The binder covers a surface of a gamma-glutamylcyclotransferase family protein made of a strand, the loop that follows it and neighbouring proline-containing loops. It is a 69-residue minibinder that faces this surface with two helices and their connecting loop. All structures and binding effects here are inferred by computation, not observed.

Target sequence: MSDRVFVYGTLRRGEVNHHLMSGAEYCGEHVTLPRYRMIHLGAYPGVVEGGNTAIVGEIYRVNGQQFTQLDRLEDYPRLYNRKLIPTPWGSAWIYTYRGVRNGRPVIPGGDWLGQQRPGPFSLY

Starting binder: EITITVEKKKGLYRFRVDGHTVDVTEEYAKYLLEVIKEVLKDKYKISDSQITYYLIRQFKLIKKNQEEQ

A model of the two together, with the target as the first chain:
Amino acid sequence: MSDRVFVYGTLRRGEVNHHLMSGAEYCGEHVTLPRYRMIHLGAYPGVVEGGNTAIVGEIYRVNGQQFTQLDRLEDYPRLYNRKLIPTPWGSAWIYTYRGVRNGRPVIPGGDWLGQQRPGPFSLY
Amino acid sequence: EITITVEKKKGLYRFRVDGHTVDVTEEYAKYLLEVIKEVLKDKYKISDSQITYYLIRQFKLIKKNQEEQ
Repeated sequence: MSDRVFVYGTLRRGEVNHHLMSGAEYCGEHVTLPRYRMIHLGAYPGVVEGGNTAIVGEIYRVNGQQFTQLDRLEDYPRLYNRKLIPTPWGSAWIYTYRGVRNGRPVIPGGDWLGQQRPGPFSLY
Repeated sequence: EITITVEKKKGLYRFRVDGHTVDVTEEYAKYLLEVIKEVLKDKYKISDSQITYYLIRQFKLIKKNQEEQ
């Protein structure tokens, strides 16, 4: 089992839950293949498969205790599932949202921290 | 049309797209070639410009990570 996780929301540096990554080895920033969609769930984002968006996030190496804490935070496997994605550091887990998506705003840039900036589709 | 070039230099590989470059090790080059192969499979649903933008984002992130090492 891989011990790398790709975090794209509240676990990122500067975000409300980042303290849960304390002691984990930071590997670097990563952007996924453009095969997802990021949705705004209020206090946190969710990533779903099947869109055309690359997701921006961070890769950490976690131990078993931290991995268990992350599964608990994400209410895995009920609210979020997880799957392996390739990264320059090897395979990493991404949590994929399983909940209700009706009426939820899309974050078109795939970047939770960058959602206030103009997207790549600026008119000028 | 998307033009991606790779130049092998002693110990490093230079990738180029739309005037943007990144220099990487052989192991990273193997990873980046797989990314390029995979994203090109999406050309039936995303434009050449979107693929180019994605690759430029990849290059910028690689450079940022290299600076933080």

Each variant is made from, and compared with, the template, meaning the best design so far. Residues belong to the binder unless marked as the target's.

How does predicted affinity change with Tyr31Leu/Lys45Asn? It falls sharply, and no reliable complex emerges. Tyr31, in the first helix, lies against the target's Pro86, Thr87 and Pro88, while loop residue Lys45 only grazes the target. Losing the ring is the likelier cause, though neither substitution is isolated.

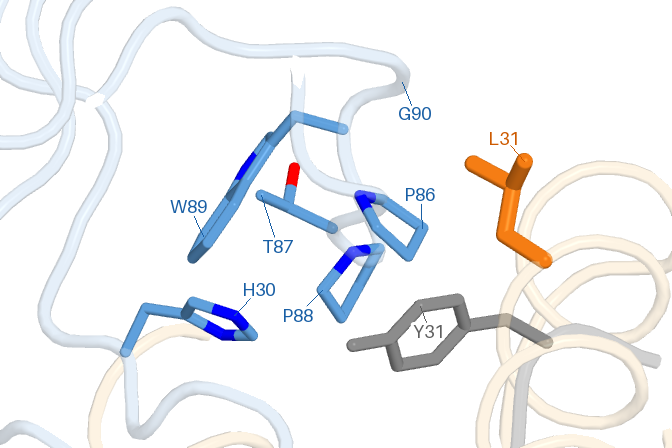
Tyr31Leu beside target Pro86, Thr87 and Pro88, with the old side chain gray, the new one orange and target residues blue. The close-ups each come from a single predicted structure, whose polar contacts are dashed; the description keeps to bonds found in a majority of the models.

Is Tyr31Gln harmful or helpful? Harmful, the prediction suggests. Glutamine keeps target Pro88 and reaches Gly90 but gives up Pro86 and Thr87, and Ile46 and Arg57 also lose contacts. An aromatic face probably covers these prolines better than a flexible amide.

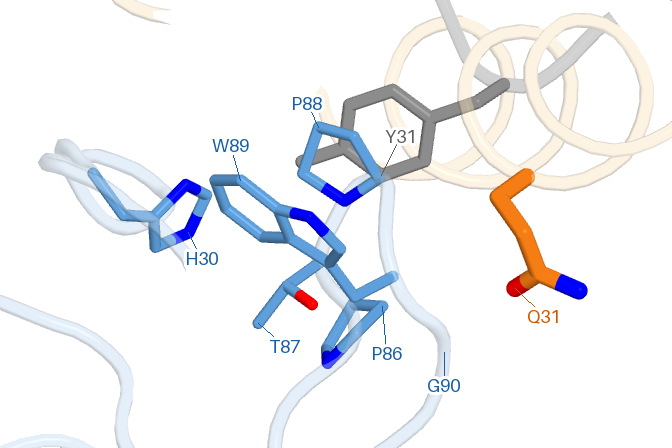
Tyr31Gln with target Pro86, Pro88 and Gly90.

Could Lys41Ile/Tyr53Lys/Leu61His/Asn65Gln give the binder a tighter hold? No, a much looser one is predicted. In the second helix, Leu61 rests on the target strand from Glu29 to Val31, and Asn65 hydrogen-bonds to that glutamate's backbone. His61 gains a hydrogen bond to target Glu29 but covers less strand, and Gln65 loses the backbone bond. Positions 41 and 53 make little contact either way, so a poorer strand fit is a plausible cause.

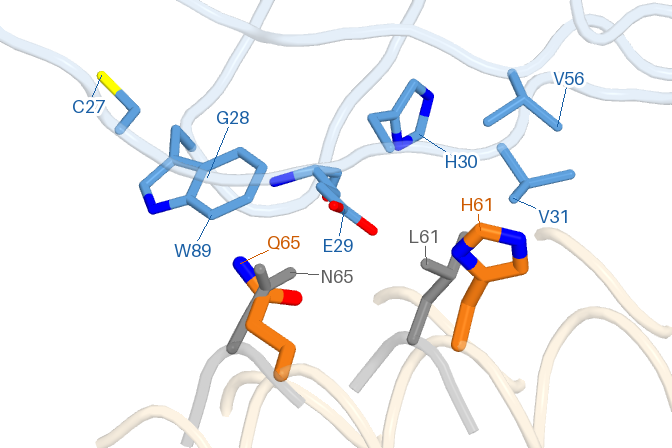
Leu61His and Asn65Gln along target Gly28 to Val31.

Is complex formation favoured or disfavoured by Tyr54Leu? Strongly disfavoured in the model, which finds no dependable pose. Tyr54, in the second helix, hydrogen-bonds to the backbone of target Thr32 and nestles against Thr32, Leu33, Pro34 and Ala54 there. Leucine offers neither the ring nor the hydroxyl.

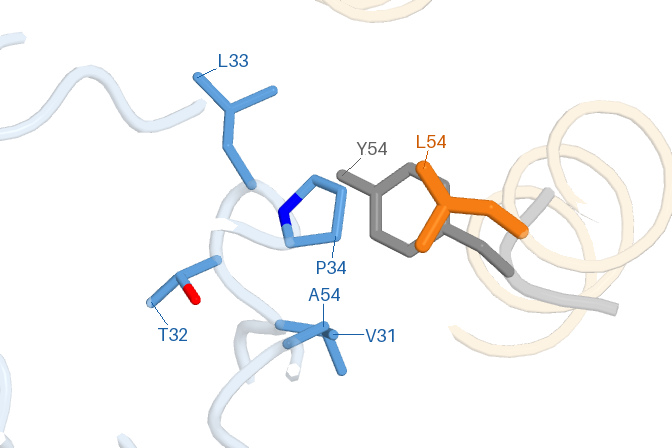
Tyr54Leu near target Thr32, Leu33, Pro34 and Ala54.

What consequence does Tyr54Phe/Phe59Leu have for binding? Essentially none is predicted, and the template stays. Phe54 gives up target Thr32 but retains Leu33, Pro34 and Ala54, while position 59 has no lasting contact. Set beside the leucine result, this suggests that the ring at 54 matters more than its hydroxyl.

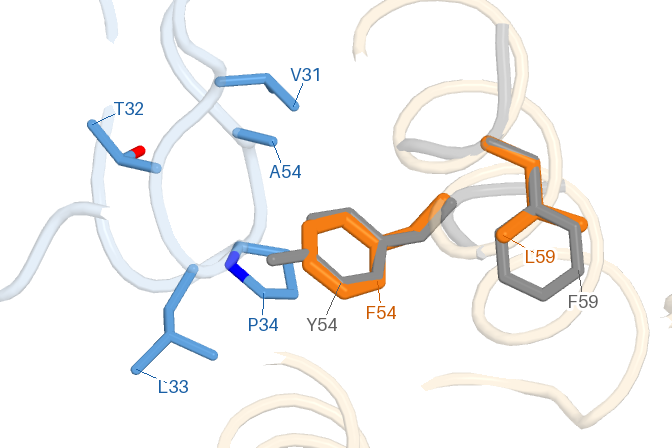
Tyr54Phe, from Tyr54Phe/Phe59Leu, near target Leu33, Pro34 and Ala54.

What happens to predicted affinity with Tyr28Leu/Tyr31Arg/Lys45Leu/Gln58Asn? It drops steeply, leaving no credible pose. Both tyrosines that meet target Pro88 are gone, and the shorter Asn58 may not reach the backbone of target Val31, to which Gln58 hydrogen-bonds. The contributions cannot be separated.

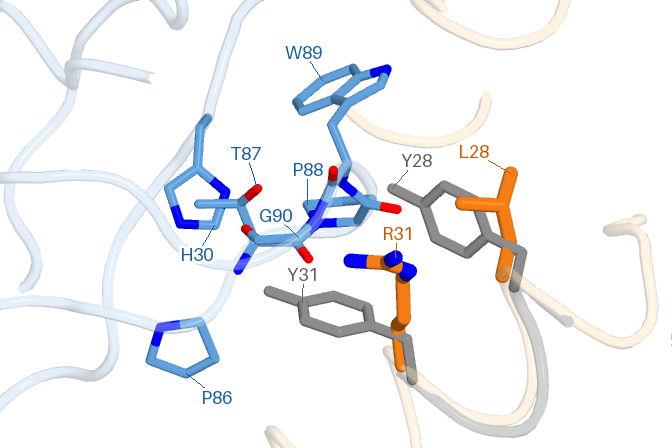
Tyr31Arg and Tyr28Leu laid onto the template's pose near target Pro86 to Pro88.

Does Tyr28Phe/Tyr31Leu/Glu38Phe/Lys64Pro harm or help? It apparently does great harm, as no convincing complex is modelled. Besides changing both tyrosines, it removes the salt bridges from Glu38 to target Arg35 and from Lys64 to target Glu29. Proline may also distort the second helix.

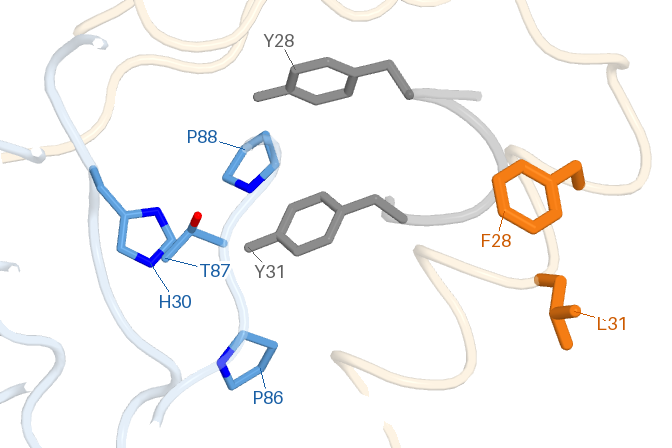
Tyr31Leu and Tyr28Phe laid onto the template's pose near target Pro86 and Pro88.

Could Ile46Met/Lys64Gln tighten the hold? No, the computed hold is far looser, with no trustworthy pose. Ile46, in the loop, leans on target Asn52. Methionine is more flexible, and neutral Gln64 cannot form the salt bridge with target Glu29, so either could contribute.

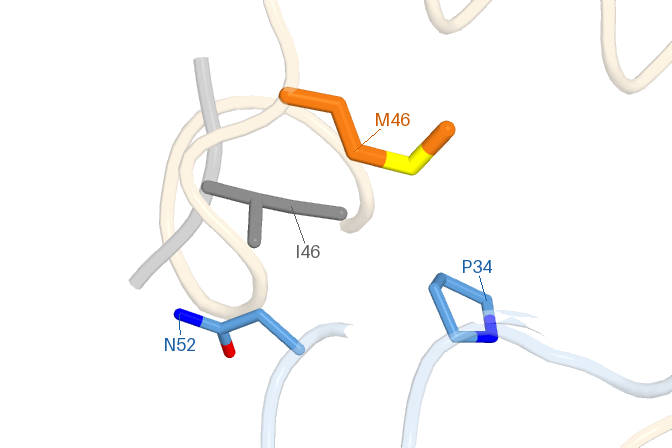
Ile46Met near target Pro34 and Asn52.

Does Tyr28His/Glu38Asn favour or disfavour the complex? It disfavours it in the prediction. His28 still meets target Pro88, and Asn38 keeps the contact with target Leu33 and the hydrogen bond to Arg35's backbone. The salt bridge disappears, as does Arg57's hydrogen bond to target Gly109. The missing charge is a reasonable suspect, though not isolated.

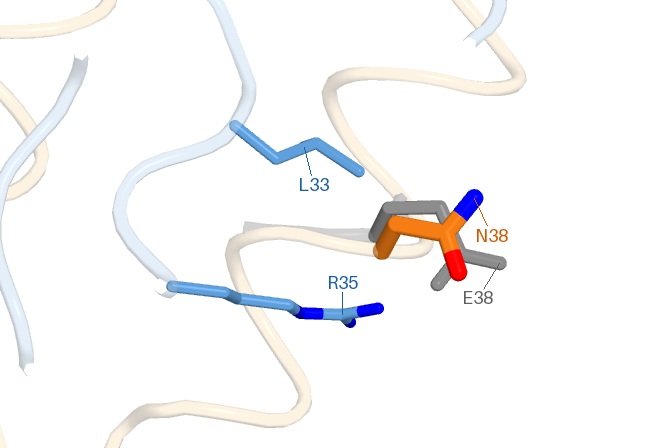
Glu38Asn with target Leu33 and Arg35.

What does Ile46Phe do to binding? Predicted binding becomes stronger, and this variant becomes the template. Phenylalanine keeps target Asn52 and adds Pro34 and Leu123. The larger ring seems to reach nonpolar surface that isoleucine leaves uncovered.

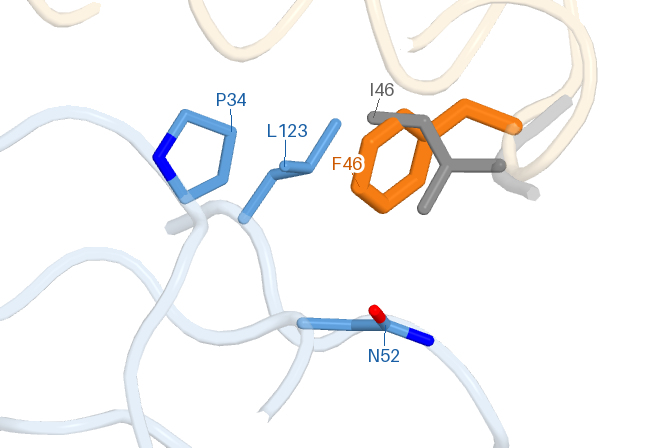
Ile46Phe among target Pro34, Asn52 and Leu123.

How does predicted affinity respond to Tyr28Val/Asp42Glu/Arg57Ser/Leu61Val? It falls a long way, and the pose becomes uncertain. In the template, Asp42 pairs with target Arg35, Arg57 touches target Tyr124, and Leu61 covers the strand. Three side chains shrink and the acid lengthens, so no single cause can be named.

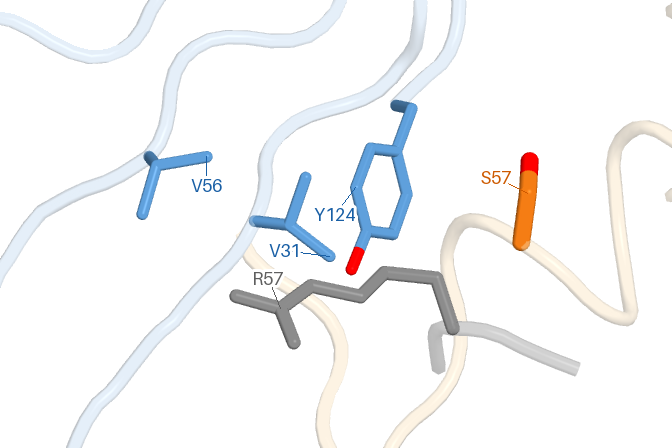
Arg57Ser laid onto the template's pose near target Val31, Val56 and Tyr124.

Is Glu27Gln/Glu34Tyr harmful or helpful? Helpful, by prediction, and both substitutions join the template. Neither glutamate, in the first helix, holds a lasting contact. Gln27 now touches target Pro88 and hydrogen-bonds to its backbone, which an amide can do as a donor. Tyr34 spans the nonpolar target residues Leu33 and Pro86, and Tyr31 gains target His30. The credit cannot be divided.

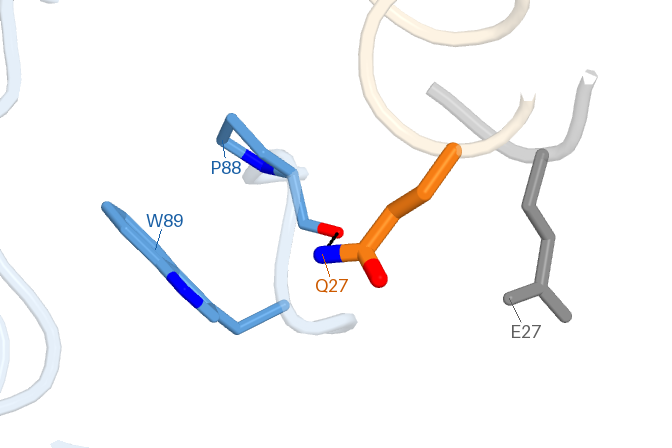
Glu27Gln beside target Pro88 and Trp89.

Might Tyr31Val/Tyr34Val/Glu38Asp/Tyr54Phe give a firmer hold? No, a far weaker one is expected, and no pose is reliable. The valines replace rings that cover target His30, Leu33 and Pro86 to Pro88, and the acid facing target Arg35 shortens. Since Phe54 was tolerated earlier, the other substitutions are likelier causes.

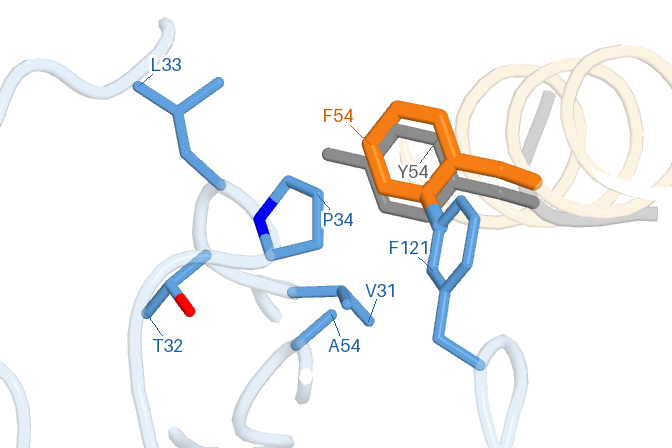
Tyr54Phe near target Thr32, Pro34 and Ala54.

Is complex formation favoured or disfavoured by Tyr28Phe/Phe46Met? Heavily disfavoured in the model, with no well-defined pose. Position 28 loses only a hydroxyl beside target Pro88, whereas 46 loses its ring against target Pro34 and Asn52. Both Met46 variants fare badly, but each carries a second substitution.

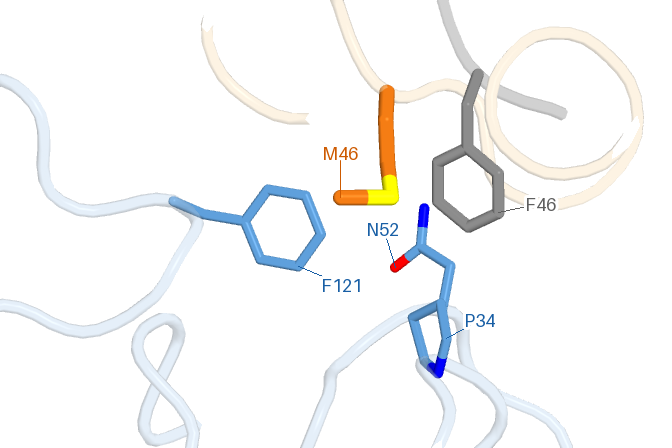
Phe46Met near target Pro34, Asn52 and Phe121.

What consequence does Val39Gly have for binding? Predicted binding is about unchanged, and the template keeps valine. This first-helix position loses its contact with target Pro34, while Glu38 settles against target Arg35. Phe46 and Tyr54 also meet that proline in the template, which may make the valine dispensable.

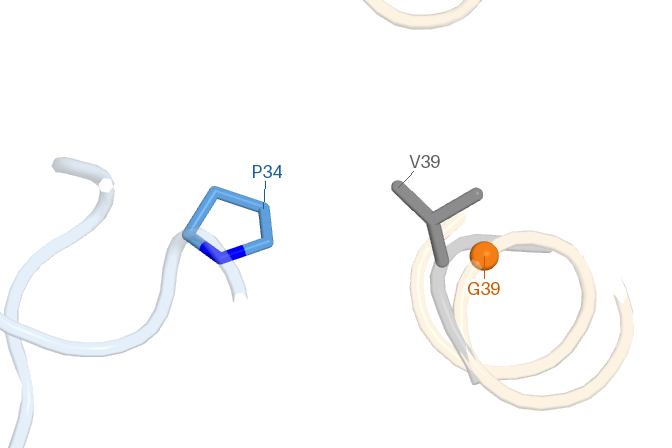
Val39Gly beside target Pro34.

How does predicted affinity change with Glu38Asp? It falls sharply. Yet aspartate keeps the contact with target Leu33, and both the backbone hydrogen bond and the salt bridge with target Arg35. Only Gln27's packing on target Pro88 is lost. The contacts do not explain so large a drop, and the equally short Asn38 cost less in an earlier variant.

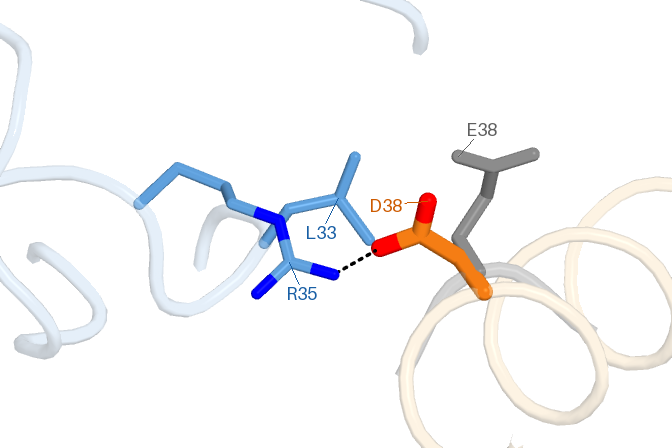
Glu38Asp with target Leu33 and Arg35.

Is Lys64Pro/Glu68Lys a harm or a help? Apparently a serious harm, with no dependable complex predicted. Glu68 merely brushes target Tyr26, whereas Lys64 pairs with target Glu29. Proline removes that charge and lacks the backbone NH a helix needs, making it the likelier cause.

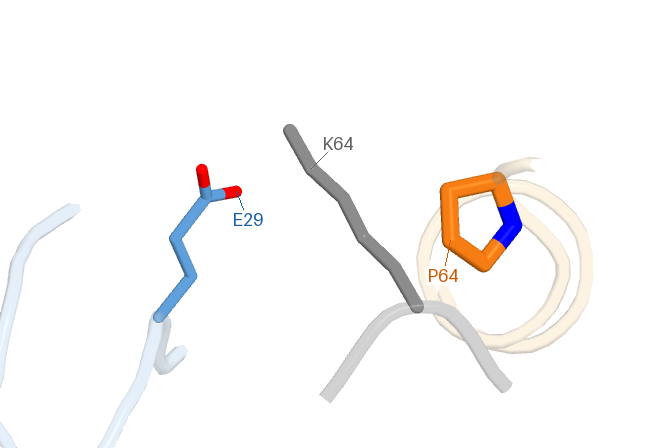
Lys64Pro laid onto the template's pose beside target Glu29.

Could Tyr28Val/Val39Ile/Gln50Glu/Arg57Leu tighten the hold? Yes, a tighter hold is predicted, and all four enter the template. Arg57, in the second helix, only skims the target, whereas Leu57 sits against its Pro120 and Phe121, a natural match for a nonpolar side chain. Val28 and Ile39 keep target Pro88 and Pro34 respectively, and Glu50 just grazes target Leu123. Elsewhere, some packing is gained and some lost. Leu57 is the most plausible contributor, though it is not tested alone.

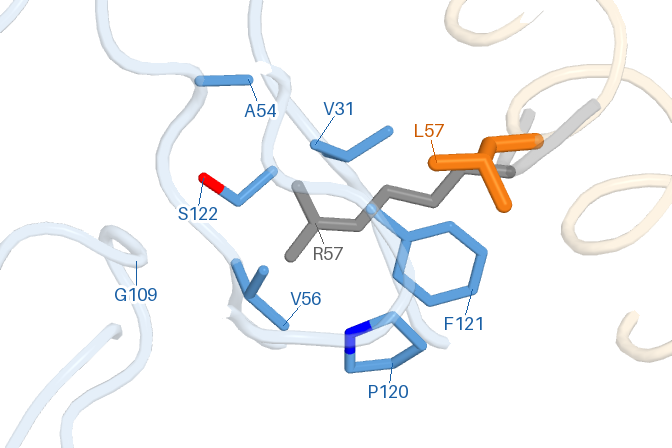
Arg57Leu near target Pro120 and Phe121.

Does Asn65Gln/Gln69Leu favour or disfavour the complex? The model disfavours it. Gln65 keeps target Trp89 but loses Gly28 and Glu29, including the backbone hydrogen bond, and Val28 and Leu61 shed contacts too. Position 69 hardly engages the target either way. Both Gln65 variants lose that bond, suggesting that asparagine's length suits the strand.

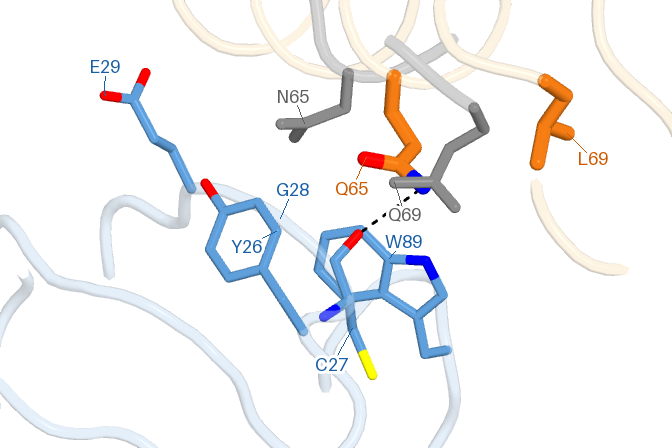
Asn65Gln and Gln69Leu near target Cys27, Gly28, Glu29 and Trp89.

The best design carries Glu27Gln/Tyr28Val/Glu34Tyr/Val39Ile/Ile46Phe/Gln50Glu/Arg57Leu. It is predicted to bind far better than the starting binder, with a confidently modelled interface.

Final binder: EITITVEKKKGLYRFRVDGHTVDVTEQVAKYLLYVIKEILKDKYKFSDSEITYYLILQFKLIKKNQEEQ

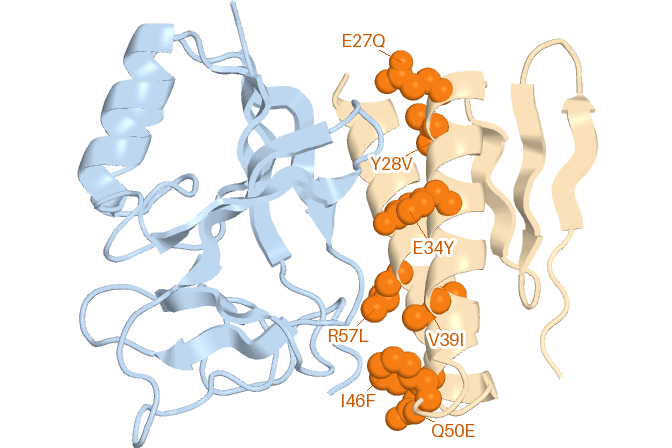
The final complex, with the target pale blue, the binder pale orange and side chains that differ from the start as orange spheres.

On this target, the predictions favour aromatic rings over the prolines and nearby nonpolar surface: Tyr31 on target Pro86 to Pro88, Phe46 on target Pro34 and Leu123, and tyrosine or phenylalanine at 54 on target Leu33 and Pro34. Tyr34 and Leu57 extend this cover, though each is supported only in combination, and Leu61 covers the strand.

The favoured polar groups are Glu38 and Asp42 for target Arg35, and Lys64 for target Glu29. The amides of Gln27, Gln58 and Asn65 bond to the target backbone at Pro88, Val31 and Glu29 respectively. Position 39 appears tolerant, and 28 need not be aromatic.

The predictions argue most directly against glutamine at 31, leucine at 54 and aspartate at 38. On evidence from combined substitutions, they also discourage other non-aromatic residues at 31, methionine at 46, proline at 64 and glutamine at 65.